User: The target is a bacterial methylmalonyl-CoA epimerase, and the binder is an antibody Fv.

Target: MKILGIEHIGIAVEDTENRSPFWEHVLGINRTTTEIVEHEGVKTDIYNTGKGKVELLKSISDDSTIEKFLNKKGEGIHHVCFEVDNIKQAIIELKEKNISIVSENPSIGAEGYKIVFIHPKSTGGVLVELAEKTT

Starting design: VH: EVQLLESGGDLIQPGGSLRLSCAASGVTLSSYFMSWVRQAPGKGLEWVSIIISGSRTQYADSVKGRFTISRDNSKNTLYLQMHSLRAEDTAVYYCARLDILFDMDVWGKGTTVTVSS VL: DIVMTQSPSFLSASVGDRVTITCRASQGDVKNVAWYQQKPGKAPKLLIQATSNLQSGVPSRFSGSGSGTEFTLTISSLQPEDFATYYCQQDEKYPWTFGQGTKVEIK

This is the structural model for those sequences.
Amino acid sequence: MKILGIEHIGIAVEDTENRSPFWEHVLGINRTTTEIVEHEGVKTDIYNTGKGKVELLKSISDDSTIEKFLNKKGEGIHHVCFEVDNIKQAIIELKEKNISIVSENPSIGAEGYKIVFIHPKSTGGVLVELAEKTT
Amino acid sequence: EVQLLESGGDLIQPGGSLRLSCAASGVTLSSYFMSWVRQAPGKGLEWVSIIISGSRTQYADSVKGRFTISRDNSKNTLYLQMHSLRAEDTAVYYCARLDILFDMDVWGKGTTVTVSS
Amino acid sequence: DIVMTQSPSFLSASVGDRVTITCRASQGDVKNVAWYQQKPGKAPKLLIQATSNLQSGVPSRFSGSGSGTEFTLTISSLQPEDFATYYCQQDEKYPWTFGQGTKVEIK
């Protein structure tokens, strides 16, 4: 696999309305889009810095991973996403190296990207996402 | 062992409606992306639709607005609701499960739809 | 839409021949193709994922390669059981599309 850069940092928040003033007015980063990722139970507000994104992640489901994160740790960085050139090749390489993937089923993230999450046990506790930008 | 079985194919007049079913065993359908693929007599494969989640779906242009993919998790069954059927919809319809690489690794046997006056 | 064009549409070959099937994408952003084999009266069977990754149980005489707009399926030594129609497929952009198919017949 080839890493093309950090695609985004996902930040778990209790309420996007309470946090957006910092990103929009203090740091001056405009929100480029808001998306509901319904199968993840999450509303995401996307801030593009030009060299990577910040995603504010609000839970909209009692069962979401963001709700579980908020209940245990409060607000904070939930995951880091790296852009890859070829997600299918990346998944094959992870499996060949016996790296645990969080789900063995296909996943689609925000903006329709093909994604995979790497289990934190291989990363020292960091939830790592790989994403391929496609249609 | 995973098995998919389509049903509901029939002979129907143009403008009619049909609902195809795909019953799954050995797998929980809600955990997977599922797709419909069709093959007209003597022709190649044509992708029809995919369901990613209960609310996220995609369709081939030739069927948009006429076909609806859905699933009933309590029955472990995938559906293709077809309206305003046309002669060019005549085909064998396959359901398929997608693997982690987004490829169709398990296929049903197919069900035949014939649209003829 | 990304049109996948297979070449040839039909070929006839002898057992032991090397067979190459080409799949060309109408746009240069296709990162991977899958290859399917279909025998008469049966559902398609996945042979190759991610351009070159053979499915479990697929003989090593099958191989895949390519990138961008051109992808190939090669059968290094054709066997009688390889009589079938072969399809490439892209999943880069919706709608997903198959090639028109290549029918392989034994001489």
């Amino acid at each position: 696999m080839k890493i093309l850069g950090i695609e985004h940092i996902g930040i778990a928040v209790e309420d996007t309305e309470n946090r957006s003033p910092f990103w929009e007015h203090v740091l001056g980063i405009n929100r480029t889009t808001t998306e509901i990722v319904e199968h993840e139970g999450v509303k995401t507000d996307i801030y593009n810095t030009g060299k990577g994104k910040v995603e504010l992640l609000k839970s909209i489901s009692d069962d979401s991973t963001i709700e579980k994160f908020l209940n245990k740790k409060g607000e904070g960085i939930h995951h880091v996403c790296f852009e890859v050139d070829n997600i299918k090749q990346a998944i094959i390489e992870l499996k060949e190296k016996n790296i645990s993937i969080v789900s063995e089923n296909p996943s689609i993230g925000a903006e329709g990207y093909k994604i995979v999450f790497i289990h934190p046990k291989s990363t020292g506790g960091v939830l790592v996402e790989l994403a391929e930008k496609t249609t | 062992e995973v098995q998919l079985l389509e049903s509901g194919g029939d002979l129907i007049q143009p403008g009619g409606s049909l609902r195809l079913s795909c019953a799954a065993s050995g797998v929980t359908l809600s955990s997977y992306f599922m797709s419909w693929v069709r093959q007209a007599p003597g022709k190649g494969l044509e992708w029809v639709s995919i369901i990613i989640s209960g609310s996220r779906t995609q369709y081939a242009d030739s069927v948009k607005g006429r076909f609806t993919i859905s699933r009933d998790n309590s029955k472990n069954t995938l559906y293709l609701q077809m309206h305003s059927l046309r002669a060019e919809d005549t085909a064998v319809y396959y359901c398929a499960r997608l693997d982690i690489l987004f490829d169709m690794d398990v296929w049903g046997k197919g069900t035949t739809v014939t649209v003829s006056s | 839409d990304i049109v996948m064009t297979q070449s040839p549409s039909f070929l006839s070959a002898s057992v032991g021949d090397r067979v190459t099937i080409t799949c060309r994408a109408s746009q240069g952003d296709v990162k991977n193709v899958a290859w399917y084999q279909q025998k008469p009266g049966k559902a398609p069977k996945l042979l190759i994922q991610a351009t070159s990754n053979l499915q479990s149980g697929v003989p090593s005489r099958f191989s895949g390669s390519g990138s961008g707009t051109e992808f190939t399926l090669t059968i290094s030594s054709l066997q009688p059981e390889d009589f079938a129609t072969y399809y490439c497929q892209q999943d880069e952009k919706y709608p997903w599309t198959f090639g028109q198919g290549t029918k392989v017949e034994i001489k």

Where is the site?

Reply: Numbering each chain sequentially, it spans the target's helix from Ile87 to Lys95, the stretch from Glu104 to Ile108, and nearby Glu38, His39, Lys114 and Glu132. All structures and outcomes here are computed, with effects on binding inferred from modelled complexes rather than measured.

User: Heavy Ile100 packs against target Ile91, Glu104 and Asn105. What does valine in its place do?

Reply: It brings a predicted loss, with no reliable pose. The shorter side chain may fail to fill that space.

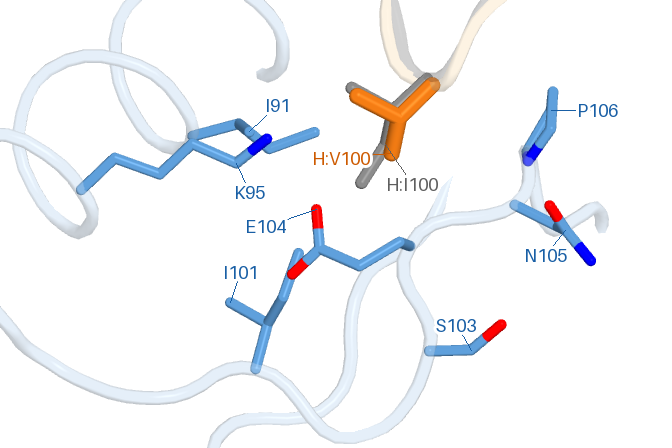
Valine in place of heavy Ile100 near target Ile91, Glu104 and Asn105, with the old side chain gray, the new orange and target residues blue. The close-ups each come from a single predicted structure, whose polar contacts are dashed; the text counts only contacts that most of the models share.

User: And aspartate in place of heavy Ser53, which rests against target His39?

Reply: A predicted gain makes this variant the incumbent. Asp53 keeps the packing and hydrogen-bonds to His39, as does heavy Arg56. The carboxylate probably offers histidine a better partner.

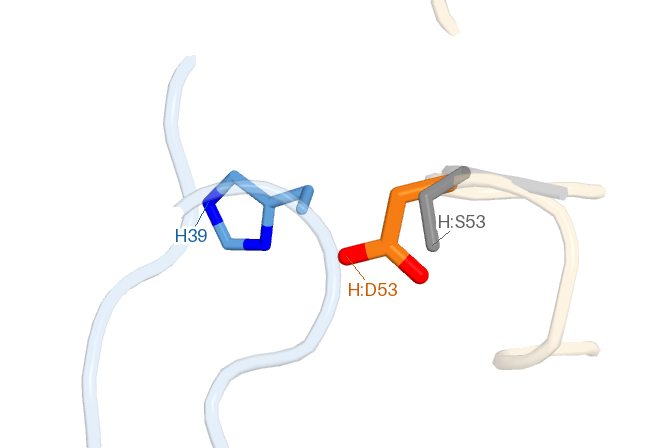
Aspartate in place of heavy Ser53, beside target His39.

User: What about leucine in place of heavy Ile52, which contacts target Ile108?

Reply: The prediction hardly moves, so the incumbent stays. Leu52 has no consistent target contact and heavy Arg56 loses its bond to His39, suggesting both interactions are dispensable.

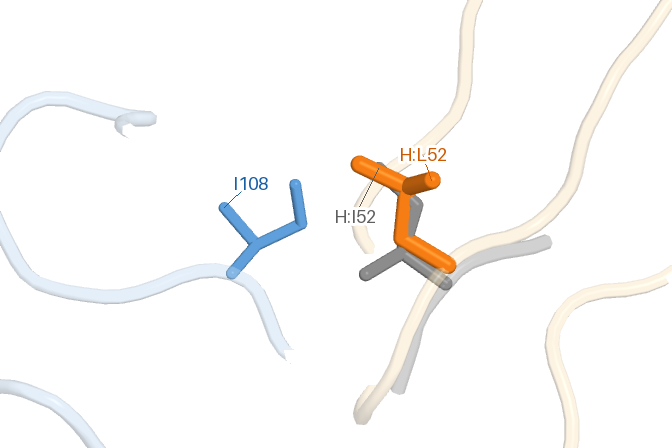
Leucine in place of heavy Ile52, near target Ile108.

User: Light Asp29 grazes target Thr135. How does asparagine in its place fare?

Reply: It is a predicted tie and is not kept. Asn29 hydrogen-bonds to Thr135 and heavy Phe102 picks up target Lys88, apparently to little benefit.

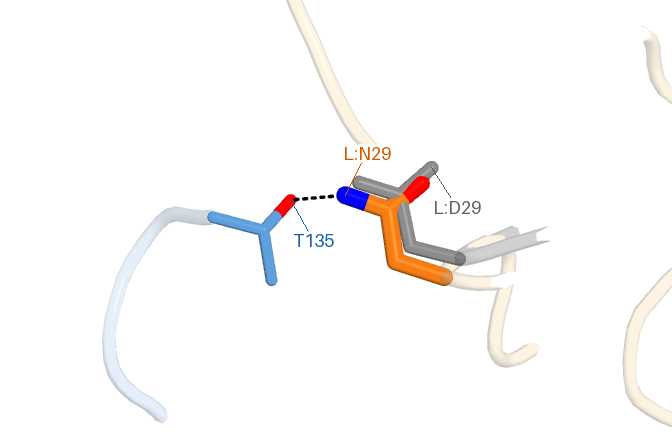
Asparagine in place of light Asp29, beside target Thr135.

User: And tyrosine in place of heavy Leu98, which only brushes target Pro106?

Reply: The predicted loss is large, and no dependable pose emerges. The ring may crowd the heavy CDR3 loop, whose next residues grip the target.

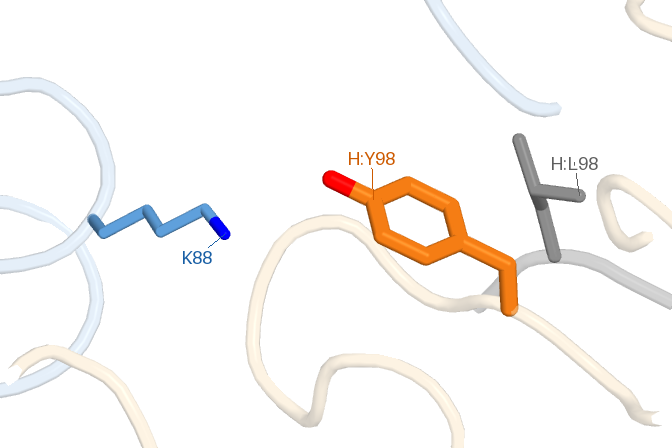
Tyrosine in place of heavy Leu98, with target Lys88.

User: Heavy Phe102 lies against target Pro106, Ile108 and Lys114. What happens with serine in its place?

Reply: A predicted loss follows. Ser102 only skims Pro106, and heavy Tyr32 and Phe33 give up contacts. Heavy Ile100 and Arg56 add some, but these seemingly cannot replace the ring's nonpolar surface.

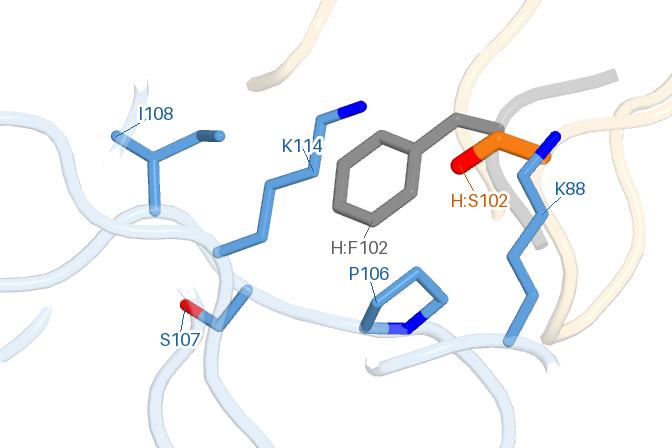
Serine in place of heavy Phe102, near target Pro106, Ile108 and Lys114.

User: What about tyrosine in place of light Ala50, which touches target Lys88 and bonds through its backbone to Gln89?

Reply: That gives a large predicted loss and no trustworthy pose. So close to the helix, there is probably no room for a ring.

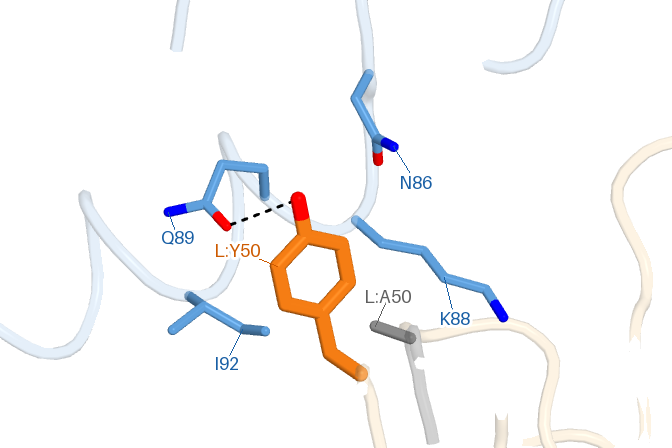
Tyrosine in place of light Ala50, near target Lys88 and Gln89.

User: And tyrosine in place of heavy Ile100, the residue against target Ile91, Glu104 and Asn105?

Reply: Here the model shows a large loss. Tyr100 meets Ile91 and Lys95 instead, while heavy Tyr32 loses its packing on Asn105 and Phe102 on Ile108. Given the valine result, the space seems sized for isoleucine.

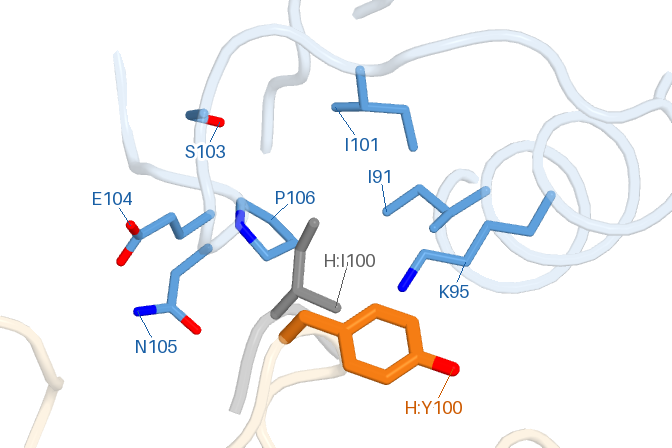
Tyrosine in place of heavy Ile100, near target Ile91, Lys95 and Glu104.

User: Heavy Leu101 nestles against target Lys88, Ile91 and Ile92, with a backbone bond to Lys88. What does aspartate in its place do?

Reply: It causes a large predicted loss, leaving the pose uncertain. Burying a charge against isoleucines is likely costly, even with lysine nearby.

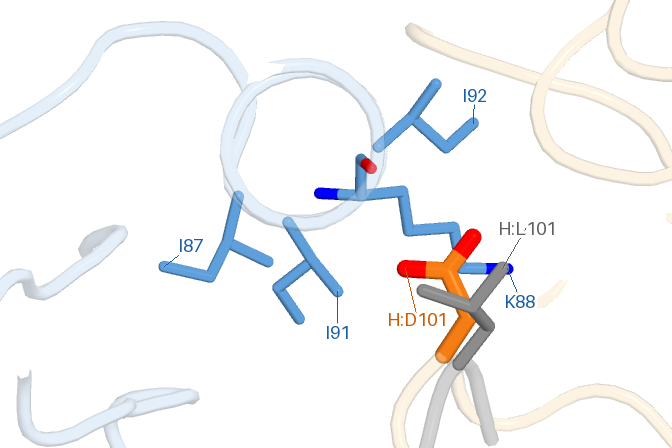
Aspartate in place of heavy Leu101, near target Lys88, Ile91 and Ile92.

User: How about isoleucine in place of heavy Ser55, which in the incumbent just reaches target Glu38?

Reply: Predicted binding holds level, and serine stays. Ile55 is equally marginal to Glu38, suggesting a tolerant edge position.

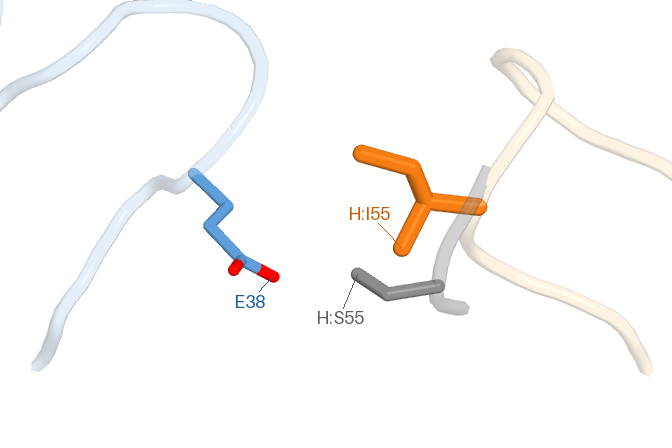
Isoleucine in place of heavy Ser55, beside target Glu38.

User: Light Lys31 leans on target Glu132. And glutamine in its place?

Reply: The result is a large predicted loss. Gln31 only grazes target Asp85, Asn86 and Glu132. This acidic patch probably favors a positive charge.

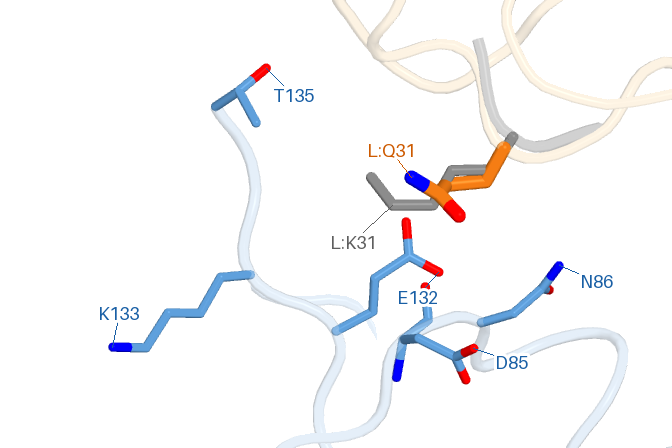
Glutamine in place of light Lys31, near target Asp85, Asn86 and Glu132.

User: What about asparagine in place of heavy Phe33, which covers target Pro106, Ser107 and Ile108?

Reply: It registers as a predicted loss. Asn33 barely reaches Asn105 and Pro106, and heavy Tyr32 stops packing on Asn105, although heavy Asp53 bonds to Ser107 and Ile100 meets Pro106. A polar amide likely suits the proline's surface poorly.

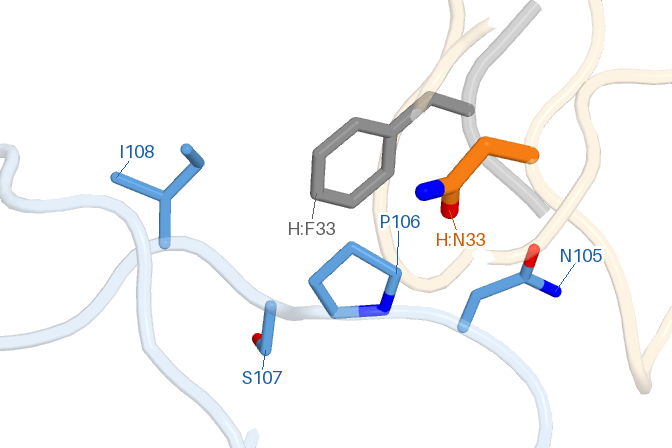
Asparagine in place of heavy Phe33, along target Asn105 to Ile108.

User: Light Asp91 forms salt bridges with target Lys88 and Lys114, plus a backbone bond to Lys114. How does leucine in its place fare?

Reply: A loss is predicted. Only the backbone bond survives, and heavy Asp53 loses its bond to His39. Light Lys31 gains bonds to target Asp85 and Glu132, which apparently cannot offset the missing salt bridges.

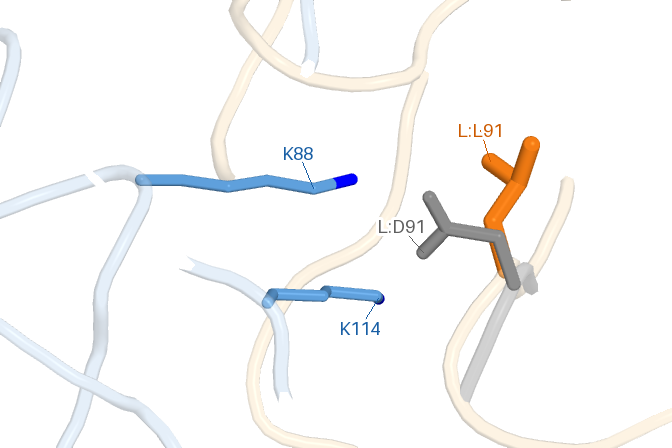
Leucine in place of light Asp91, near target Lys88 and Lys114.

User: And aspartate in place of heavy Tyr32, which packs against and hydrogen-bonds to target Asn105?

Reply: This yields a predicted gain and joins Asp53 in the incumbent. Asp32 scarcely touches Asn105, and heavy Ser31 loses its backbone bond there, so the contacts do not explain the improvement.

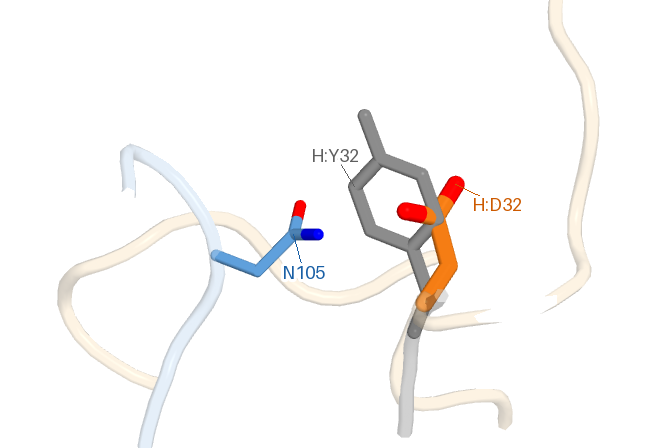
Aspartate in place of heavy Tyr32, beside target Asn105.

User: Heavy Arg56 now rests on target Ile108 and bonds to its backbone. What about glutamate in its place?

Reply: No real change is predicted, so arginine remains. Glu56 merely brushes target His39, implying that arginine's contacts contribute little overall.

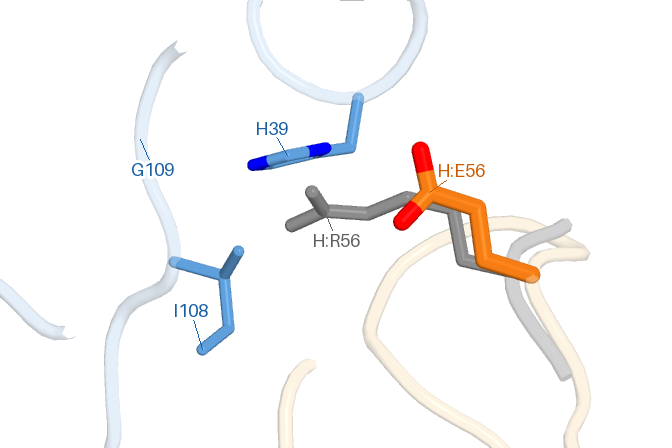
Glutamate in place of heavy Arg56, near target His39 and Ile108.

User: What does isoleucine do in place of heavy Phe33, which spans target Pro106, Ser107 and Ile108?

Reply: It produces a predicted gain and enters the incumbent. Ile33 packs only on Pro106, while heavy Asp53 loses its packing on His39 and Ile100 on Asn105. Set beside asparagine, this suggests nonpolar character matters, though the contacts leave its advantage over phenylalanine unexplained.

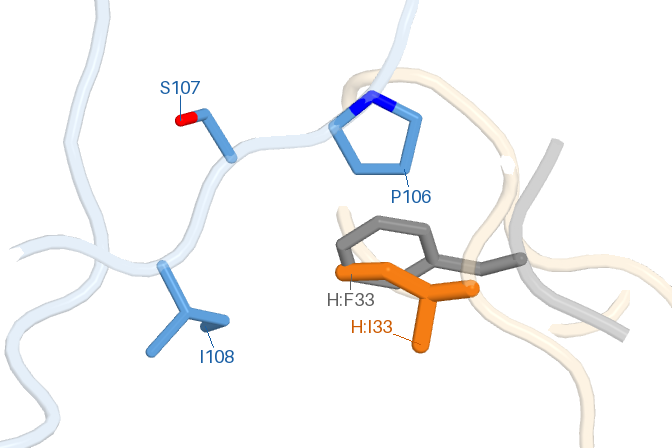
Isoleucine in place of heavy Phe33, near target Pro106, Ser107 and Ile108.

User: And leucine in place of light Asn53, which sits against target Ile92?

Reply: The predictions come out even, and the incumbent stands. Leu53 also packs on Ile92, and light Asn32 adds a bond to target Gln89. Either side chain seems adequate.

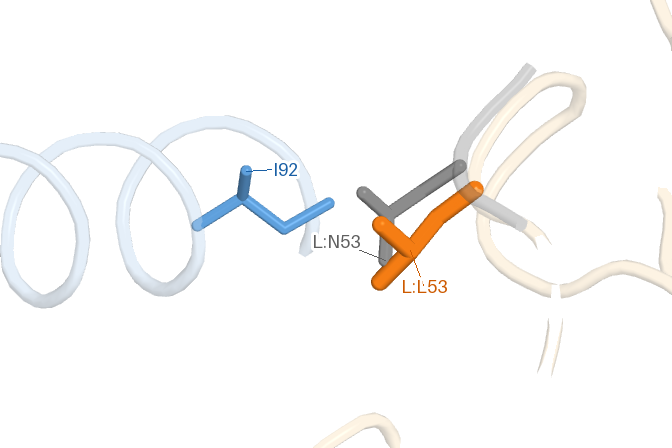
Leucine in place of light Asn53, beside target Ile92.

User: Which design comes out best?

Reply: The one with three heavy-chain mutations: aspartate in place of Tyr32, isoleucine in place of Phe33 and aspartate in place of Ser53. It shows a large predicted gain over the start, with a confidently modelled interface.

Final design: VH: EVQLLESGGDLIQPGGSLRLSCAASGVTLSSDIMSWVRQAPGKGLEWVSIIIDGSRTQYADSVKGRFTISRDNSKNTLYLQMHSLRAEDTAVYYCARLDILFDMDVWGKGTTVTVSS VL: DIVMTQSPSFLSASVGDRVTITCRASQGDVKNVAWYQQKPGKAPKLLIQATSNLQSGVPSRFSGSGSGTEFTLTISSLQPEDFATYYCQQDEKYPWTFGQGTKVEIK

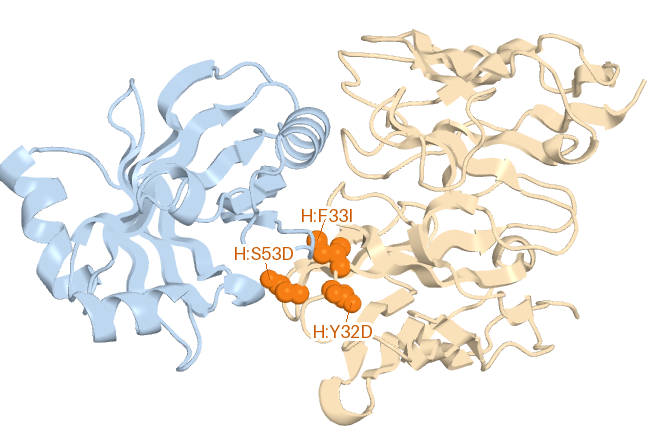
The final complex, with the target pale blue, the binder pale orange and the changed side chains as orange spheres.

User: What does this target want from a binder?

Reply: The predictions favor a nonpolar core: heavy Ile100 and Leu101 against the target helix at Ile91, heavy Phe102 across target Pro106 and Ile108, and heavy Ile33 on Pro106. Around it they favor complementary charges, with light Asp91 pairing with target Lys88 and Lys114, and light Lys31 facing target Asp85 and Glu132.

Aspartate is also favored at heavy 32 and 53, for less certain reasons: in the final model, Asp53 lies near the like-charged target Glu38 and no longer bonds to His39. Heavy 52, 55 and 56 and light 29 and 53 tolerate the mutations tried.

The predictions argue against tyrosine at heavy 98 or light 50, resizing heavy Ile100, polar side chains at heavy 33, 101 or 102, and neutralizing light Lys31 or Asp91.